# Designing an antibody Fv against serine O-acetyltransferase

The target was serine O-acetyltransferase from Sphingomonas sp.

Target sequence: MSAWRADLVACGRRPSVGQATVAWFLSPGFALACHYRAAHWAVARGRWGRVLALLIERRMIARFGCHVSAQARIGPGVRFPHPLGIVIGEGGFVGSRATIYQGVTLGRRWVEVADYPRLGDGVTLFCGATLLGAVFVPDGETIGAQRLMLGAAGREAASGARSPRAAAGLPV

Starting Fv, with heavy (HC) and light (LC) chains each numbered sequentially: VH: EVKLVESGGGLVQPGGSLSLSCAASGFTFSEYYMTWVRQPPGKALEWLALIKSKELIYTTEYSASVKGRFTISRDNSQSILYLQMNALRAEDSATYYCTRYDVFETKMDYWGQGTTLTVSS VL: DIQMTQSPASLSVSVGETVTITCRATKNVENYLAWYQQKQGRSPQLLVYAADNLADGVPSRFSGSGSGTQFSLRINSLQSEDFGNYYCQHNLDRPWTFGGGTKLEIK

The two are predicted to dock like this:
């Protein structure tokens, strides 16, 4: 409910309907966030809400070249400075006040394993950062441009995101 | 429906230890951040500690006033929040509240009735 | 750390009056600001979250406003059950901090 107001404030605007209308037209990152918020609201509203969420996701892809899943959990105050080529999968968890640059991917490492990245509050993901699988990013962290982070495969993996198997694997 | 009940308060000597519990019901416990807040008699509220949800692997944060002395933890199978308090001081005398935090709406929406700790001087 | 300065520290007012309590942060907290009511001998109860959203069950005579560093809680047509203590709190970055409180008394 209040998340779009926080998204608007994150763009440097007062949280009003008038300012939201201006930002919808003049701030493409806010418009992307609004598409996600609407889809996320709709997906919880039964069969017709699910259909609406799918249509909003299609519009999101057509308009921005981005696919932020309606089922992703993204905290209030998200910023998309350049809403281009962003993919956030259905299991993605992002805390409050995240900044997500162009070309960022949050997804599974393997098709058959439903592990997704978990990001804390105030995280910044620079352009092209790719996080796949059970990757954890603490509050306030900055993930550099084109950084590849791969989650460990199952419970037996002892190394962090840079395990030998992870370095040799292919992203999905 | 949502219910939080603190217990474990009492009288402790300076330097002593005590563990507080908070029994939670009426919601999916593991999906919420949980916090402890205290209020010394006649004074304002002070946030002490936070433990995050399952999605953020239950990581913890502490205020500077209690870091190193207090430990927040949770038992998600029993829906119980804990606060282990060591090296207690007179200034730790307060009523302690557990609260639920909804990170998506940014609100501490449910509070327990509180349990009182007195550290004798 | 972000400090919250709340004013006034106390007010004596009559039922039916309109009251405004203010809260100032030392840094921009955007809209991450909550208001709580605490009646004597009771635990705090959430009144307002995200600066201007009323919590469930809170009467419409309460309203929150502000963003950034300046915030207000307004109570229109004060009722006898509204007397007690009021606290603001920011929840932007940890540590979360509360204002010093405002005691609202019947005159």
């Amino acid at each position: 409910m209040s998340a779009w107001r926080a998204d608007l404030v994150a763009c440097g605007r007062r949280p009003s309907v008038g300012q939201a209308t201006v930002a919808w037209f003049l701030s493409p990152g806010f418009a992307l966030a609004c598409h996600y918020r609407a889809a996320h609201w709709a997906v919880a509203r039964g069969r017709w809400g699910r259909v609406l969420a799918l249509l909003i996701e299609r519009r999101m892809i057509a308009r921005f070249g981005c696919h932020v899943s309606a089922q992703a959990r993204i905290g209030p105050g998200v910023r998309f400075p350049h809403p281009l080529g962003i993919v956030i999968g259905e299991g993605g968890f992002v805390g409050s006040r995240a900044t997500i640059y162009q070309g960022v991917t949050l997804g599974r490492r393997w098709v058959e394993v439903a592990d997704y990245p978990r990001l804390g509050d105030g995280v910044t993901l620079f352009c092209g950062a790719t996080l796949l699988g059970a990757v954890f990013v603490p509050d306030g962290e900055t993930i550099g441009a084109q950084r590849l982070m791969l989650g460990a495969a199952g419970r037996e993996a002892a190394s962090g995101a840079r395990s030998p198997r992870a370095a040799a694997g292919l992203p999905v | 429906e949502v219910k939080l009940v603190e217990s474990g308060g009492g009288l402790v000597q300076p330097g002593g230890s005590l563990s507080l519990s908070c029994a939670a019901s009426g919601f999916t416990f593991s999906e919420y951040y949980m916090t402890w807040v205290r209020q010394p008699p006649g004074k304002a509220l002070e946030w002490l500690a936070l433990i995050k949800s399952k999605e953020l692997i239950y990581t913890t944060e502490y205020s500077a006033s209690v870091k190193g002395r207090f430990t927040i933890s949770r038992d998600n199978s029993q829906s119980i929040l804990y606060l282990q308090m060591n090296a207690l001081r007179a200034e730790d005398s307060a009523t302690y509240y557990c609260t639920r935090y909804d990170v998506f709406e940014t609100k501490m929406d449910y509070w327990g009735q509180g349990t009182t700790l007195t550290v004798s001087s | 750390d972000i400090q919250m300065t709340q004013s006034p520290a106390s007010l004596s007012v009559s039922v039916g009056e309109t009251v405004t309590i203010t809260c100032r942060a030392t840094k921009n907290v955007e809209n991450y600001l909550a208001w709580y009511q605490q009646k004597q001998g009771r635990s705090p109860q959430l009144l307002v979250y995200a600066a201007d959203n009323l919590a469930d069950g809170v009467p419409s005579r309460f309203s929150g406003s502000g963003s950034g560093t300046q915030f207000s809680l307004r109570i229109n047509s004060l009722q006898s059950e509204d007397f007690g203590n009021y606290y603001c709190q920011h929840n932007l970055d940890r540590p979360w901090t509360f204002g010093g409180g405002t005691k609202l008394e019947i005159k």

Every structure and binding outcome here was computed rather than measured.

## The HC loops and LC CDR-L2

HC Lys52Pro probably left the Fv binding far less tightly than the starting design. Lys52, in CDR-H2, had formed a salt bridge with the target's Asp139, and the variant yielded no reliable model of the complex. Proline cannot supply that charge and may also have distorted the loop.

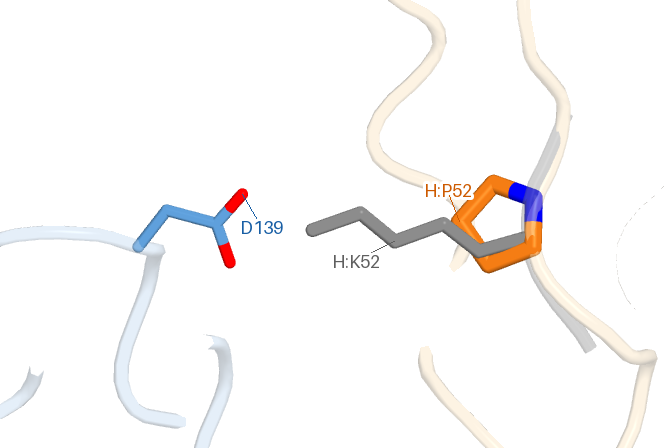
HC Lys52Pro laid onto the earlier pose near target Asp139, with the old side chain gray, the new one orange and target residues blue. These views use one predicted model apiece and draw its polar contacts as dashes; a bond that most other predictions lack is treated as absent in the text.

What HC Ile57Tyr/LC Asn53Asp did to predicted binding was improve it, making this variant the current lead. In CDR-H2, Ile57 had rested against the target's Phe136, and the larger tyrosine reached Arg118 as well. In CDR-L2, Asn53 had grazed the target's Ser2, while aspartate also brushed Arg5. Broader packing and a complementary charge could both have helped.

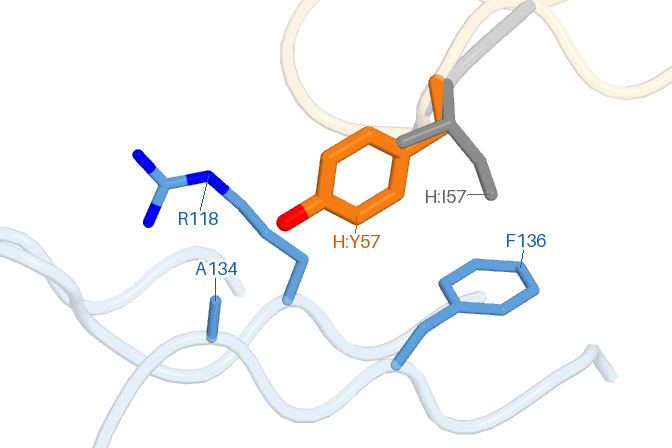
HC Ile57Tyr with target Arg118, Ala134 and Phe136.

With HC Phe104Val/LC Asp52Glu, computed binding fell sharply. Phe104, in CDR-H3, had lain against the target's Arg73, Ile74, Gly75 and Phe93, while LC Asp52 had paired with its Arg5. No dependable pose emerged. Valine may have been too small to cover that patch, though the two changes were not separated.

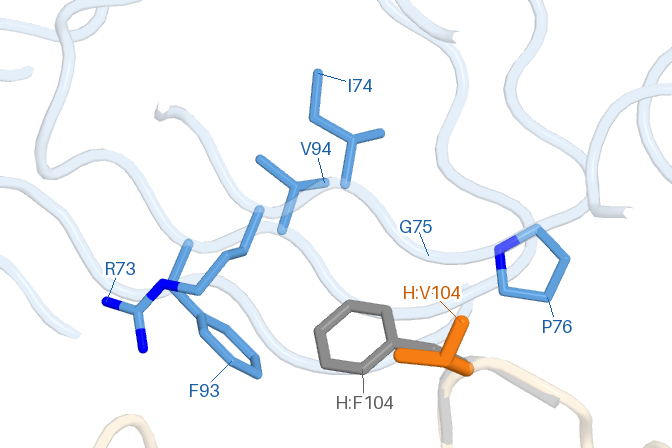
HC Phe104Val laid onto the earlier pose, with target Arg73, Ile74, Gly75 and Phe93.

## LC CDR-L3

LC Leu92Phe probably tightened binding, and it was carried forward. Both leucine and phenylalanine packed against the target's Arg97 and hydrogen-bonded to it through their backbone. The contacts alone did not explain the gain, although an aromatic face is generally a good partner for arginine.

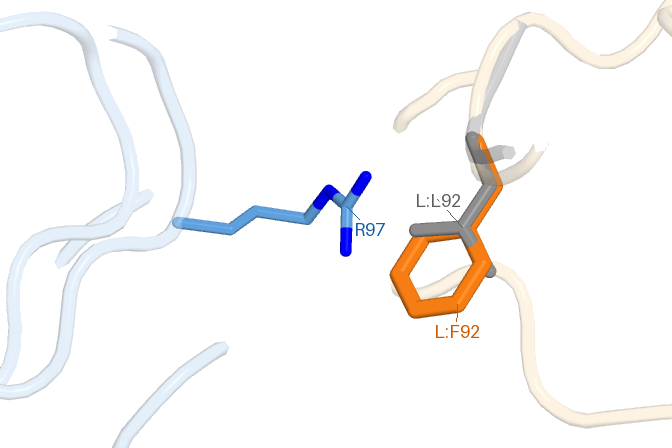
LC Leu92Phe with target Arg97.

## Around the target's Phe93 and Phe136

The predicted effect of HC Leu56Phe/HC Phe104Asp was a large drop in binding. Leu56 had nestled among the target's Phe93, Arg118, Gly120 and Phe136, with HC Phe104 also leaning on Phe93. The variant could not be placed with confidence. A ring at 56 may have crowded the site, or aspartate at 104 may have cost essential nonpolar contact.

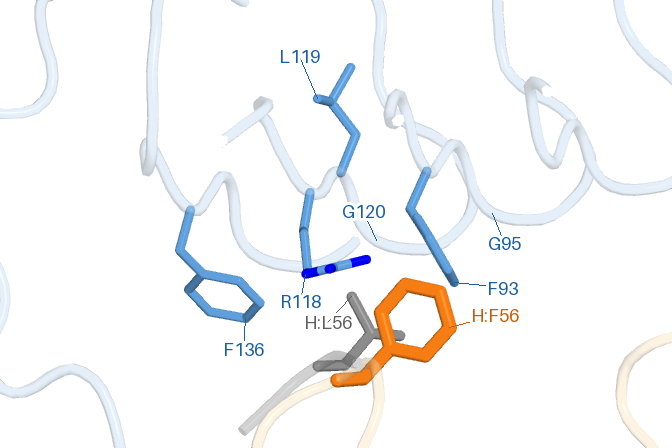
HC Leu56Phe with target Phe93, Arg118, Gly120 and Phe136.

Modelled binding went down with HC Tyr57Ala/LC Tyr49Leu. In the current lead, Tyr57 had spread across the target's Arg118, Phe136, Leu170 and Pro171, whereas alanine held no lasting contact. At LC framework position 49, leucine packed against the target's Met1, which tyrosine had only skimmed. HC Thr59 also lost the target's Pro171, and LC Asn31 its Ala6. Removing the ring at 57 seemed the likelier cause.

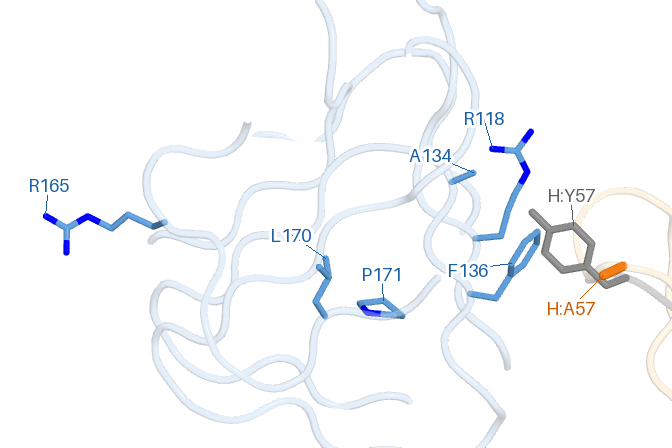
HC Tyr57Ala with target Arg118, Phe136, Leu170 and Pro171.

HC Tyr33Phe/HC Leu56Glu probably left the Fv binding much more weakly. Position 33, in CDR-H1, gave up a faint contact with the target's Asp121, and HC Thr59 again lost Pro171. Of the target residues Leu56 had packed against, glutamate kept only Phe93, and its negative charge sat near Asp121 and Asp139. Lost packing plus repulsion would be a plausible explanation, though this change was not tested alone.

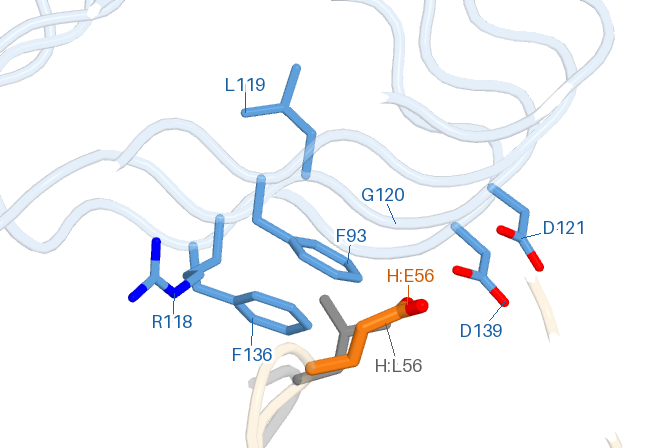
HC Leu56Glu with target Phe93, Arg118, Asp121, Phe136 and Asp139.

## LC CDR-L1 and HC CDR-H3

What LC Tyr32Asp did to computed binding was reduce it. Tyr32, in CDR-L1, had hydrogen-bonded to the backbone of the target's Pro76 and packed against Arg97. Aspartate traded those contacts for a salt bridge with Arg97, while LC Glu30 gained contact with the target's Ala10. The new charge pair apparently could not make up for the missing ring.

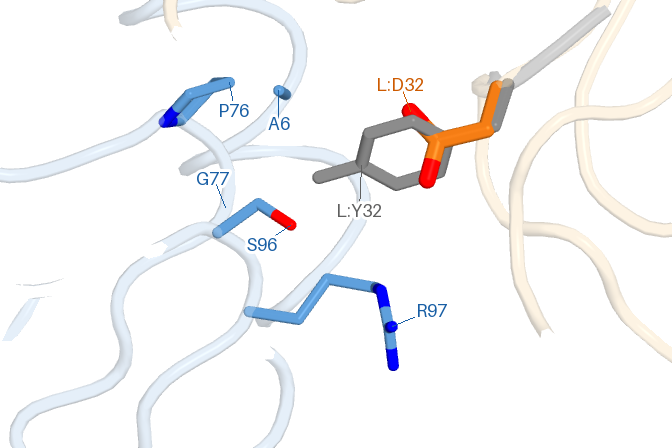
LC Tyr32Asp with target Pro76, Ser96 and Arg97.

With HC Glu105Asp, predicted binding stayed about where it was, so the current lead stood. This CDR-H3 glutamate had rested on the target's Met1, and the shorter aspartate hydrogen-bonded to that residue's backbone instead. One modest contact at the chain's end seemed as good as another.

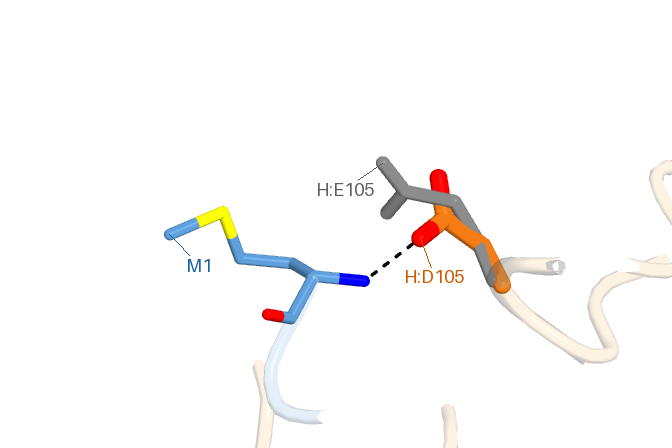
HC Glu105Asp with target Met1.

LC Tyr32Phe probably strengthened binding, and the variant became the current lead. Removing the hydroxyl ended the hydrogen bond to the target's Pro76, but the ring now packed against Pro76, Ser96 and Arg97. LC Glu30 gained contact with the target's Ala10 and a salt bridge to Arg79, and LC Ser67 met its Val9. Together with the aspartate result, this suggested that the ring mattered more here than polar bonds.

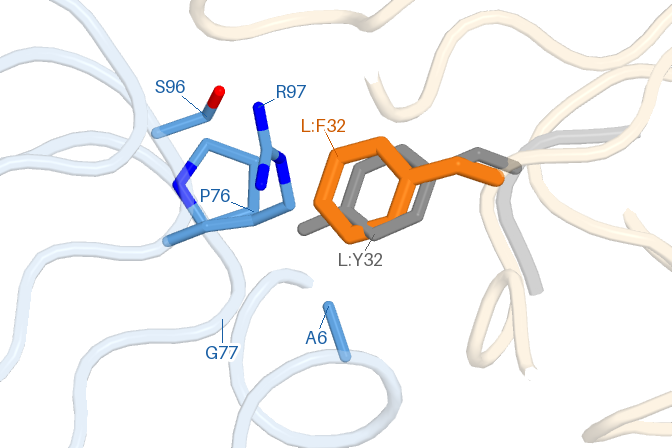
LC Tyr32Phe with target Pro76, Ser96 and Arg97.

## Around the target's Arg73

HC Glu55Met/LC Asp52Glu did essentially nothing to modelled binding and was not kept. In CDR-H2, methionine lost Glu55's packing and salt bridge with the target's Arg73, but retained contact with Phe93 and a backbone hydrogen bond to Arg118, against which it now also packed. LC Glu52 preserved the salt bridge to the target's Arg5, and LC Ser67 reached its Pro15. This tolerance of Glu52 pointed to HC Phe104Val as the likelier cause of the earlier steep drop.

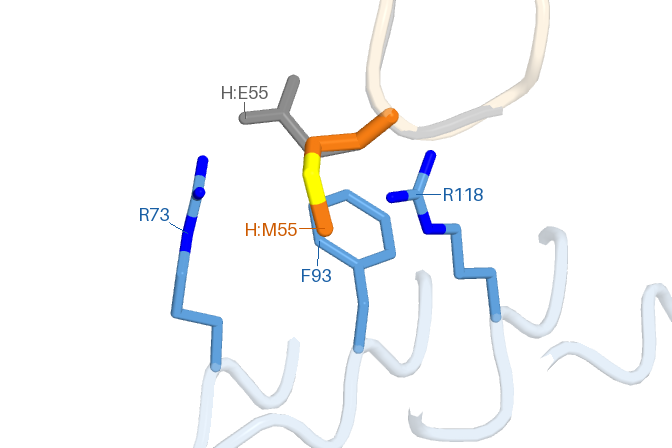
HC Glu55Met with target Arg73, Phe93 and Arg118.

Predicted binding declined with HC Phe104Tyr. Tyrosine still lay against the target's Arg73, Ile74 and Gly75, but it lost Phe93, and HC Glu55 stopped packing on Arg73. The added hydroxyl may have nudged the ring out of a close fit.

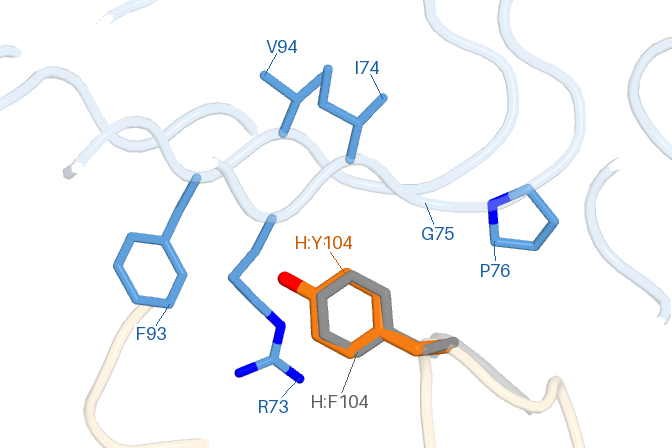
HC Phe104Tyr with target Arg73, Ile74, Gly75 and Phe93.

## The target's two ends

LC Tyr49Ile probably left binding about as tight as before and was not adopted. Tyrosine's glancing contact with the target's Met1 disappeared, as did the packing of HC Glu55 on Arg73 and of HC Tyr57 on Pro171. Position 49 appeared to contribute little, which fit the suspicion that HC Tyr57Ala had driven the loss when paired with LC Tyr49Leu.

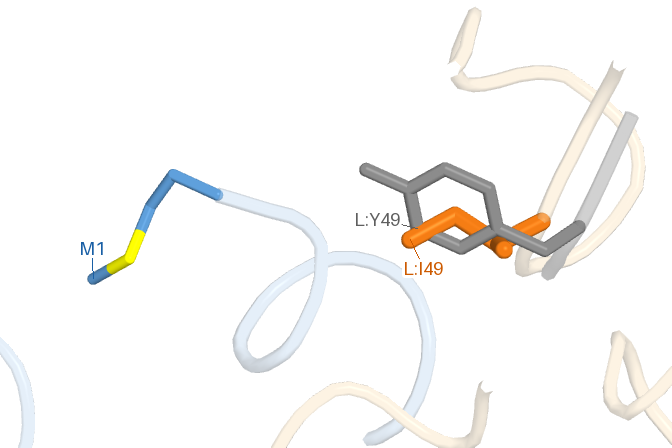
LC Tyr49Ile with target Met1.

HC Tyr57Phe made little difference to computed binding, and tyrosine stayed. In the current lead, Tyr57 had touched the target's Arg118, Phe136, Arg165 and Pro171, while phenylalanine kept only Arg118 and Phe136. Those central contacts seemed to matter more than the reach toward the target's C-terminus.

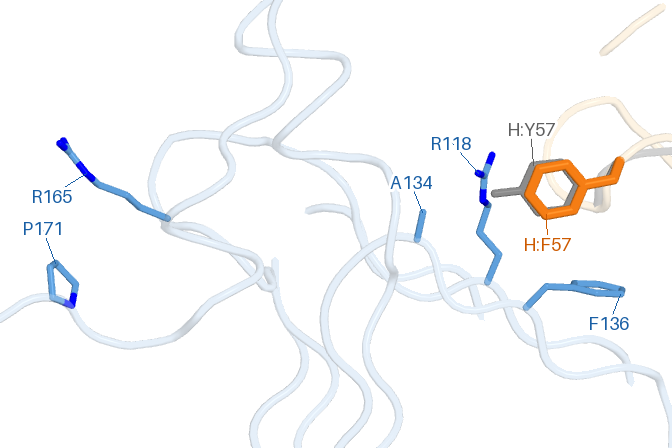
HC Tyr57Phe with target Arg118, Phe136, Arg165 and Pro171.

## The whole interface

The best design combined HC Ile57Tyr with LC Tyr32Phe/Asn53Asp/Leu92Phe. It had a confidently modelled interface and was predicted to bind far better than the starting Fv.

Final sequence: VH: EVKLVESGGGLVQPGGSLSLSCAASGFTFSEYYMTWVRQPPGKALEWLALIKSKELYYTTEYSASVKGRFTISRDNSQSILYLQMNALRAEDSATYYCTRYDVFETKMDYWGQGTTLTVSS VL: DIQMTQSPASLSVSVGETVTITCRATKNVENFLAWYQQKQGRSPQLLVYAADDLADGVPSRFSGSGSGTQFSLRINSLQSEDFGNYYCQHNFDRPWTFGGGTKLEIK

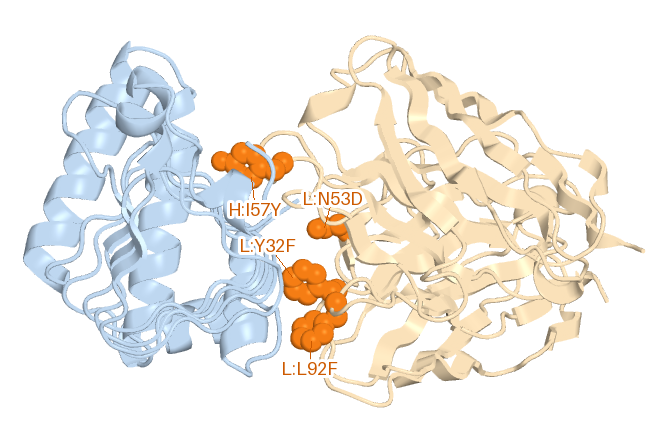
The final complex, with the target pale blue, the Fv pale orange and side chains that differ from the start as orange spheres.

The predictions favored nonpolar and aromatic packing at a few positions. These were phenylalanine at HC 104 against the target's Arg73–Gly75 and Phe93, leucine at HC 56 among its Phe93, Arg118 and Phe136, and either tyrosine or phenylalanine at HC 57. Around the target's Arg97, they favored phenylalanine at both LC 32 and LC 92.

Complementary charges framed this packing in the model: HC Lys52 and LC Arg94 met the target's Asp139, LC Asp93 its Arg97, and an acid at LC 52 its Arg5. HC 55, HC 105 and LC 49 looked more forgiving.

The predictions argued against proline at HC 52, aspartate at LC 32 and even an added hydroxyl at HC 104. On the weaker evidence of paired changes, they also disfavored small residues at HC 57 or 104, and a ring or negative charge at HC 56.